# Antibody substitutions against a DUF1659 protein

The target was a DUF1659 domain-containing protein from Bacillota: MPIIANQANSKVKLVLNAGLDVNNKTIMKSKTFANVKSAAQNEDLYNLGVAISDLQEYELANIVRYDEYELLEEI

The starting antibody Fv, with VH and VL each numbered sequentially: VH: QVQLVQSGAEVRKPGASVTVSCKTSGYTFTSYSIVWVRQAPGQGLEWMGVIDTYDDMKYFAQKFKGRVTLTRDTSTSTVFMELSSLRSDDTAIYYCARGRPTDDDGDLYLAFDFWGQGTLVTVSS VL: DIVMTQSPLSLPVTPGEAASISCRSSQSLLSLFGSNYLDWYLQKPGQSPQLLIYLVSNRFTGVPHRFSGSGSGTEFTLKISRVEAEDVGVYYCMQGLIPHTFGQGTKVEIK

A model of the two together, with the target as the first chain:
Amino acid sequence: MPIIANQANSKVKLVLNAGLDVNNKTIMKSKTFANVKSAAQNEDLYNLGVAISDLQEYELANIVRYDEYELLEEI
Amino acid sequence: QVQLVQSGAEVRKPGASVTVSCKTSGYTFTSYSIVWVRQAPGQGLEWMGVIDTYDDMKYFAQKFKGRVTLTRDTSTSTVFMELSSLRSDDTAIYYCARGRPTDDDGDLYLAFDFWGQGTLVTVSS
Amino acid sequence: DIVMTQSPLSLPVTPGEAASISCRSSQSLLSLFGSNYLDWYLQKPGQSPQLLIYLVSNRFTGVPHRFSGSGSGTEFTLKISRVEAEDVGVYYCMQGLIPHTFGQGTKVEIK
Repeated sequence: MPIIANQANSKVKLVLNAGLDVNNKTIMKSKTFANVKSAAQNEDLYNLGVAISDLQEYELANIVRYDEYELLEEI
Repeated sequence: QVQLVQSGAEVRKPGASVTVSCKTSGYTFTSYSIVWVRQAPGQGLEWMGVIDTYDDMKYFAQKFKGRVTLTRDTSTSTVFMELSSLRSDDTAIYYCARGRPTDDDGDLYLAFDFWGQGTLVTVSS
Repeated sequence: DIVMTQSPLSLPVTPGEAASISCRSSQSLLSLFGSNYLDWYLQKPGQSPQLLIYLVSNRFTGVPHRFSGSGSGTEFTLKISRVEAEDVGVYYCMQGLIPHTFGQGTKVEIK
């Protein structure tokens, strides 16, 4: 039986540089949003991440996309 | 039974600062963000920004960046909005409202379902 | 920023009449999450805004069934099937993409 991959909804994570703590170590913060449609284009997700980041004080370090696949036996 | 209760009216001169408080009850304070919206006399609604009450992240409309400070006190379930360098066109009613859930992996957006009573800030010489 | 344009800006109505308010956005409100991020608020005279309709067509708790919302993309409509005296106030649409913006408001009043 062949195995197929059904793509579930995606997530997008913003990774932010919140500056330095009292010991001069970098503080990294992140926020993840679920229920992104799997067909969403990477450019559009990146632009969304930039738009959200532009509203807050910390520098945007990374935008991360998570895709999830359910592996199923094809009948 | 969700309530947002704001501090009373304020009068300030141009160049001063003002702080408006928003005390919440009837739900877990850190479970929902708090947004700020203002309304100048005879004008419409203007979104100012939002504070995530769990992780203390703050987001501001570009117009207000650098002039608005949002803080929270989890022990009193209260958010504070400070607007600095006041101008006469900052005269408005300032509202707090409950926004999106703060949980990680949550939805990006939720409508503003509960609002404070509003706080009139008057800026005049 | 996304510009939200309401029409009409003033809507005098007779009680029992149907009313329709249009809201148009300068770009699509269909999010990458599959929903159109468009909400409706009512501000009654002397009161704070209150949520009426969220995500285009969902009535908030306690909102009468005479209120309905529809639309997609850039064009949205709020309808009141039979206006009552308690429905007077200013109606605002708001888009939920970042940063949030409101329409100018539509003042509904009894004539």

All structures were computer models, and the effects on binding were predicted from them rather than measured.

## CDR-H2, CDR-H3 and CDR-L3

The first step combined VH M57F, K58Q and Y59H in CDR-H2 and scored far below the starting design, which remained the reference. M57 had packed against target L16, Q56 and Y58, and Y59 against target I52, L55 and Q56, while K58 only grazed the surface. The variant could not be placed reliably, so the cause was unclear.

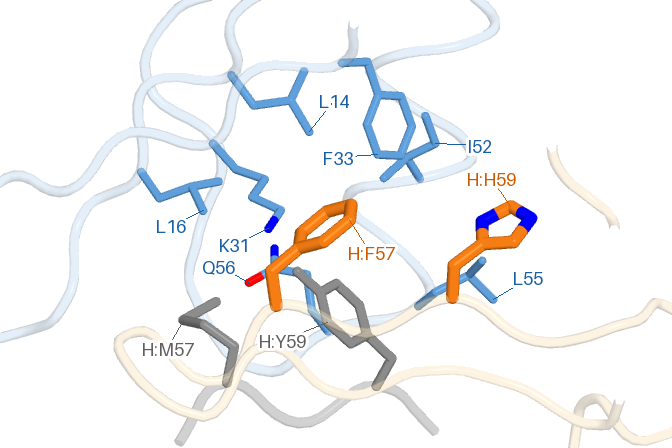
VH M57F and Y59H near target L16, I52, L55 and Q56, with old side chains gray, new ones orange and target residues blue. Each close-up shows one of several predicted models, with close polar atoms joined by dashes; the text goes by what most predictions agree on, which may be fewer bonds.

VH G106I in CDR-H3 with VL I98L in CDR-L3 was predicted to improve binding and became the reference. I106 kept the backbone hydrogen bond to target A34, and L98 still packed on target I52 and L55. Nearby, VH D104 gained packing on target T32 and VH L108 left target L48. These small shifts did not clearly explain the gain.

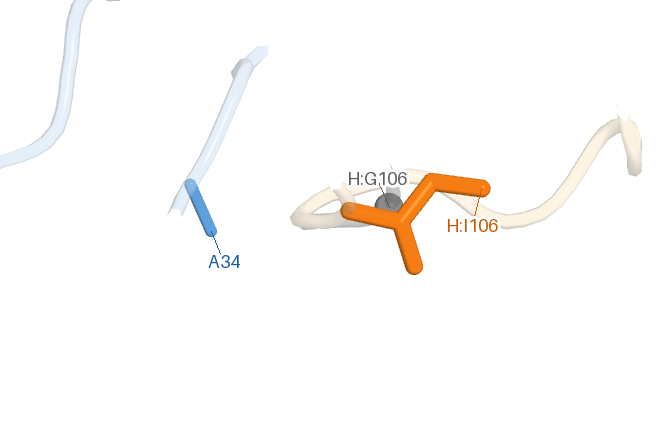
VH G106I beside target A34.

Next, VH D104G, I106K and L108D, all in CDR-H3, were predicted to impair binding. G104 traded contacts with target K31 and T32 for a backbone bond to target A34, a bond that K106 lost. L108 had packed on target F33 and I52, but D108 found no stable partner, probably because a carboxylate suited that nonpolar patch poorly.

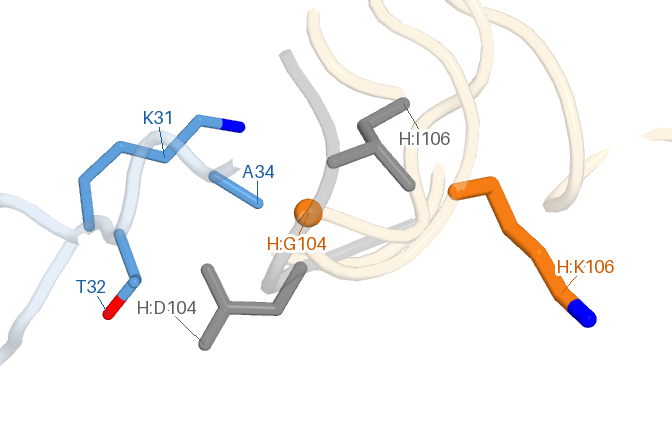
VH D104G and I106K near target K31, T32 and A34.

With VH R100E, I106L and L108D, the design scored far below the reference. R100, also in CDR-H3, had packed on target F33 despite lying near the like-charged target K31. Glutamate might have relieved that repulsion, but it made no lasting contact. D108 was again disengaged, L106 merely brushed target N35, and the loop lost hydrogen bonds to target T32.

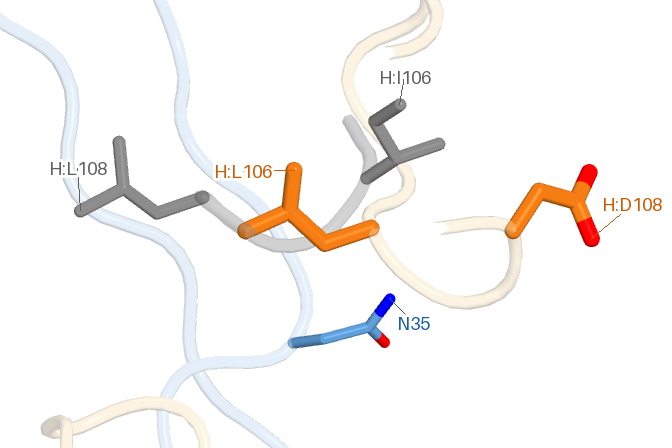
VH L108D and I106L near target N35, with the old binder laid onto the new pose.

VH M57S and D105Q with VL L98F were predicted to destabilize the complex greatly. S57 exchanged methionine's packing for a hydrogen bond to target K31, and F98 kept target L55 but not I52. D105 in CDR-H3 had formed a salt bridge with target K11 and a backbone bond with target T32. Neutral Q105 made neither, a plausible part of the cost.

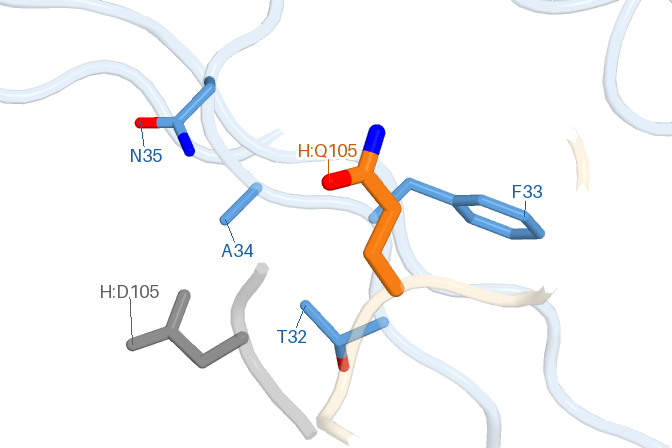
VH D105Q near target T32, F33, A34 and N35, with the old binder laid onto the new pose.

## The light-chain loops and their heavy-chain neighbors

The combination of VH Y59R, VH R100V and VL L32F scored far below the reference. L32, in CDR-L1, had bonded to the target K37 backbone and nestled against target A40, D44, L45 and L48. A phenyl ring may have been too bulky there, but Y59 and R100 had also supplied packing, and no trustworthy pose emerged to separate the effects.

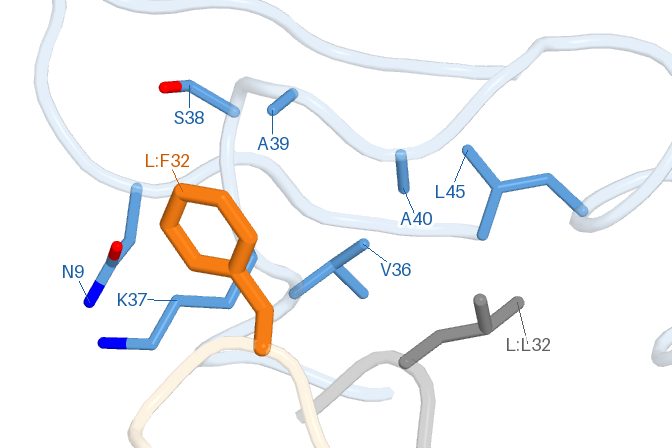
VL L32F near target V36, K37, A40 and L45, with the variant laid onto the earlier design's pose.

A variant carrying VH D104Q, VH L108I and VL F33L was predicted to bind much more weakly. I108 preserved leucine's packing, but Q104 lost hold of target K31 and T32. In CDR-L1, VL F33 had spanned target F33, A34, N35, V36 and L48. The smaller leucine reached only V36, suggesting that the broad ring mattered.

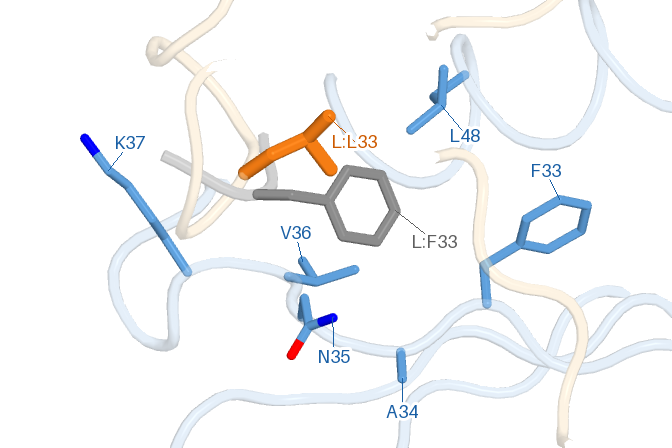
VL F33L among target F33, N35, V36 and L48.

Pairing VH D55T in CDR-H2 with VL P99K in CDR-L3 was predicted to impair binding severely. T55 lost aspartate's backbone-mediated bond to target K29, while K99 packed on target L55 as proline had. VH D52 also lost its salt bridge to target K31, so removing an acid near these lysines may have unsettled the loop.

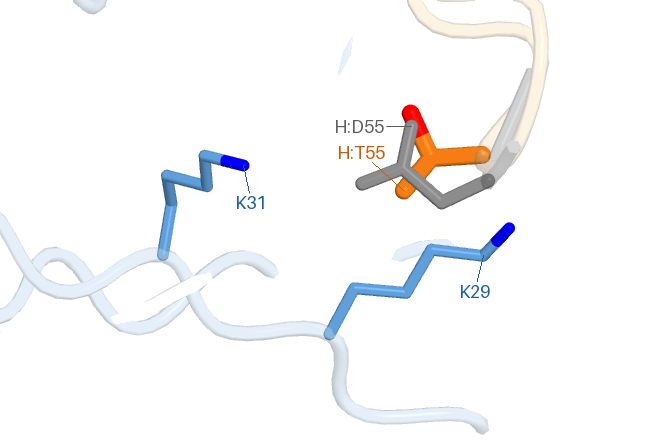
VH D55T near target K29 and K31.

VH D104R with VL F33Y also scored far below the reference. R104 made no persistent contact, perhaps repelled by target K31. Tyrosine added only a hydroxyl, yet it packed on just target N35 and V36, losing target F33, A34 and L48. An aromatic ring alone was apparently not enough at this largely nonpolar site.

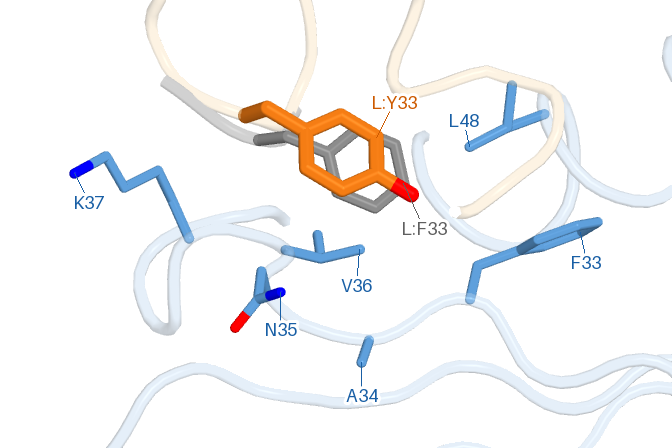
VL F33Y among target F33, N35, V36 and L48.

A large loss of affinity was predicted for VH K58I with VL L98D and P99A. Position 58 stayed peripheral, but D98 gave up packing on target I52 and L55, and A99 scarcely reached L55. A charge and a shorter side chain probably left this hydrophobic helix face poorly covered.

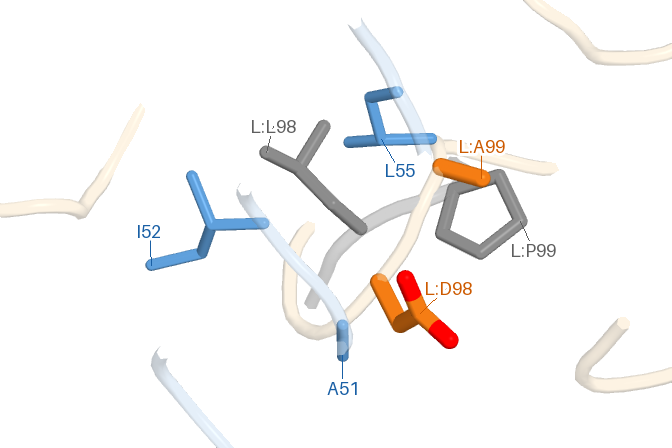
VL L98D and P99A near target A51, I52 and L55.

## The target's strands and adjoining helix

VH M57D, VH Y109A and VL G34V were together predicted to stabilize the complex, giving a new reference. D57 replaced methionine's packing with salt bridges to target K29 and K31. In CDR-L1, G34 had hardly touched target K37, whereas V34 packed on target N9, N35 and K37 and bonded to the N35 backbone. Position 109 in CDR-H3 had no stable contact before or after. Either the charge pairing or the added packing could have helped.

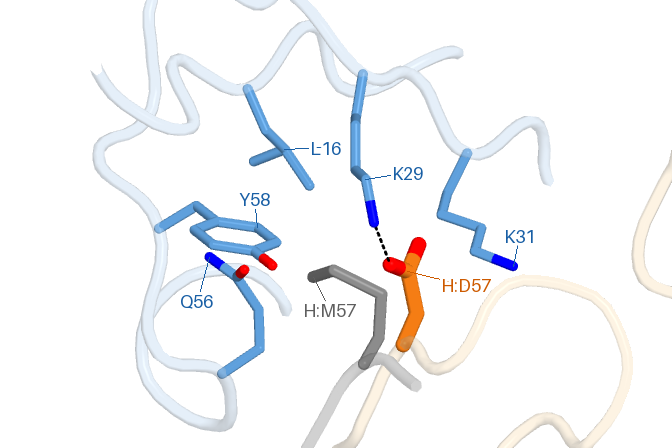
VH M57D among target L16, K29, K31, Q56 and Y58.

The step with VH Y59G, D104N and I106V scored far below this reference. Position 104 remained marginal, and V106 kept contact with target T32 and F33 but lost K31 and A34. Glycine removed the ring that had covered target I52, L55 and Q56, probably the greater loss.

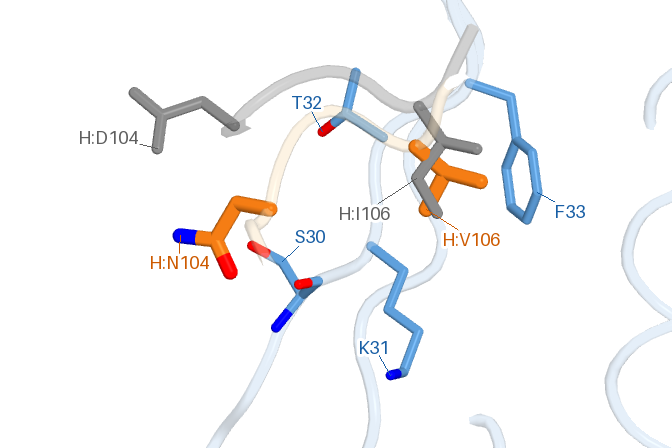
VH I106V and D104N near target K31, T32 and F33.

VH D57M, Y59F and T102Y yielded a design predicted to bind more tightly, and it became the reference. The restored M57 packed on target L16, K29, K31 and Y58, so salt bridges from this position were dispensable. F59 retained tyrosine's contacts and added target K31, suggesting the hydroxyl was unnecessary. Y102 in CDR-H3, like threonine, had no steady partner, while VH D107 took over backbone bonding to target T32 from VH I106. No substitution could be credited alone.

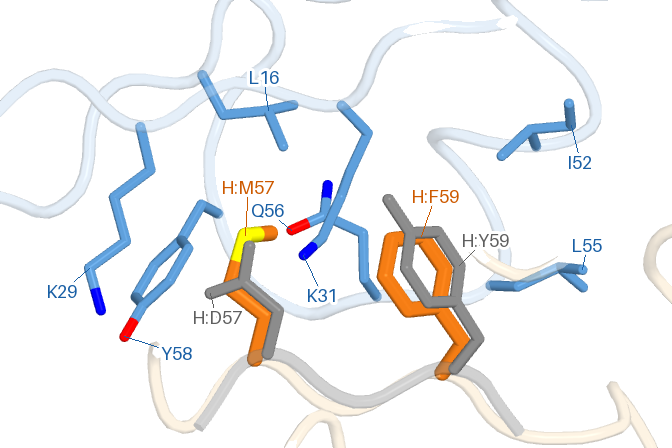
VH Y59F and D57M near target L16, K29, K31, I52, L55 and Y58.

VH D52S, VH L108Y and VL L32R were predicted to destabilize the complex. S52 in CDR-H2 lost the salt bridge to target K31. Y108 moved from K31 to target F33 and the A34 backbone, and VH D107 gained a salt bridge to K31 but released target T32. R32 kept its backbone bond and target L48 but lost target D44 and L45, so leucine seemed the better fit.

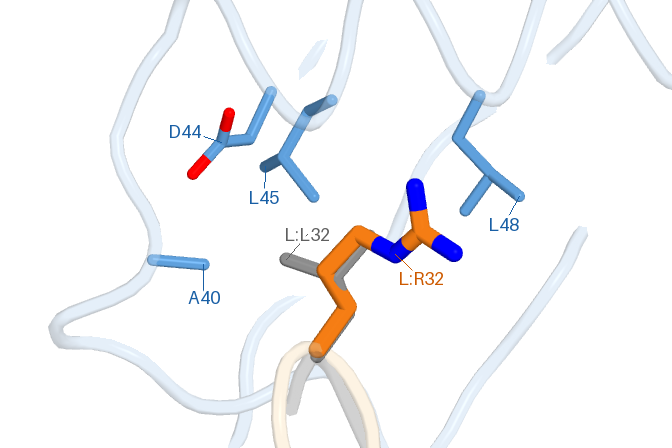
VL L32R near target A40, D44, L45 and L48.

VH F59L, D103S and D105T scored below the reference. L59 kept target L55 and Q56 but no longer reached K31 or I52. In CDR-H3, S103 lost the hydrogen bond to target N35, and T105 lost both the salt bridge to target K11 and the backbone bond to target A34. Reduced reach and charge were likely contributors.

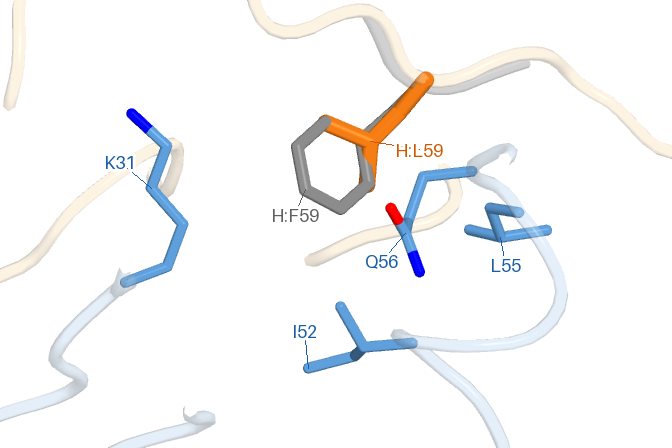
VH F59L near target K31, I52, L55 and Q56.

## The interface as a whole

The best design carried VH Y59F, T102Y, G106I and Y109A with VL G34V and I98L, and it scored far above the start: VH: QVQLVQSGAEVRKPGASVTVSCKTSGYTFTSYSIVWVRQAPGQGLEWMGVIDTYDDMKFFAQKFKGRVTLTRDTSTSTVFMELSSLRSDDTAIYYCARGRPYDDDIDLALAFDFWGQGTLVTVSS VL: DIVMTQSPLSLPVTPGEAASISCRSSQSLLSLFVSNYLDWYLQKPGQSPQLLIYLVSNRFTGVPHRFSGSGSGTEFTLKISRVEAEDVGVYYCMQGLLPHTFGQGTKVEIK

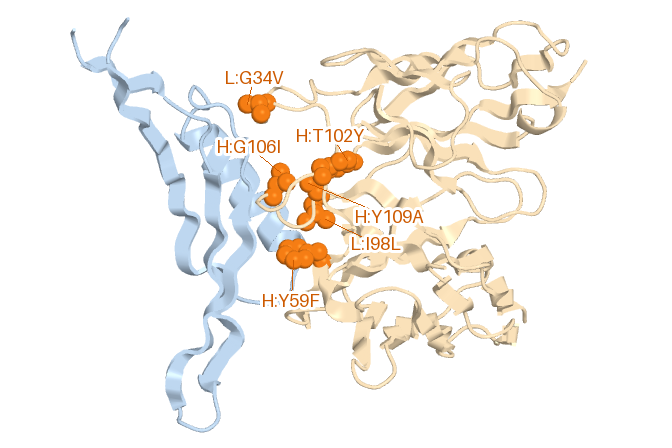
The final complex, with the target pale blue, the binder pale orange and side chains that differ from the start as orange spheres.

Although substitutions were always tested in groups, the predictions favored a consistent pattern. Target I52 and L55 were best covered by an aromatic ring at VH 59, with VL L98 and P99 alongside. The patch around target F33, V36, L45 and L48 suited VL L32 and F33, while VL V34 added packing near target N35. Acids at VH 52, 55 and 105 matched target K31 and K11, and VH 57 accepted either methionine or aspartate. CDR-H3 supplied hydrogen bonds along target T32 to N35, flanked by nonpolar VH I106 and L108.

The predictions disfavored designs that removed the acids at VH 52, 55 or 105, shrank the ring at VH 59, replaced VL L32 or F33, or put aspartate against the hydrophobic surfaces facing VH 108 and VL 98.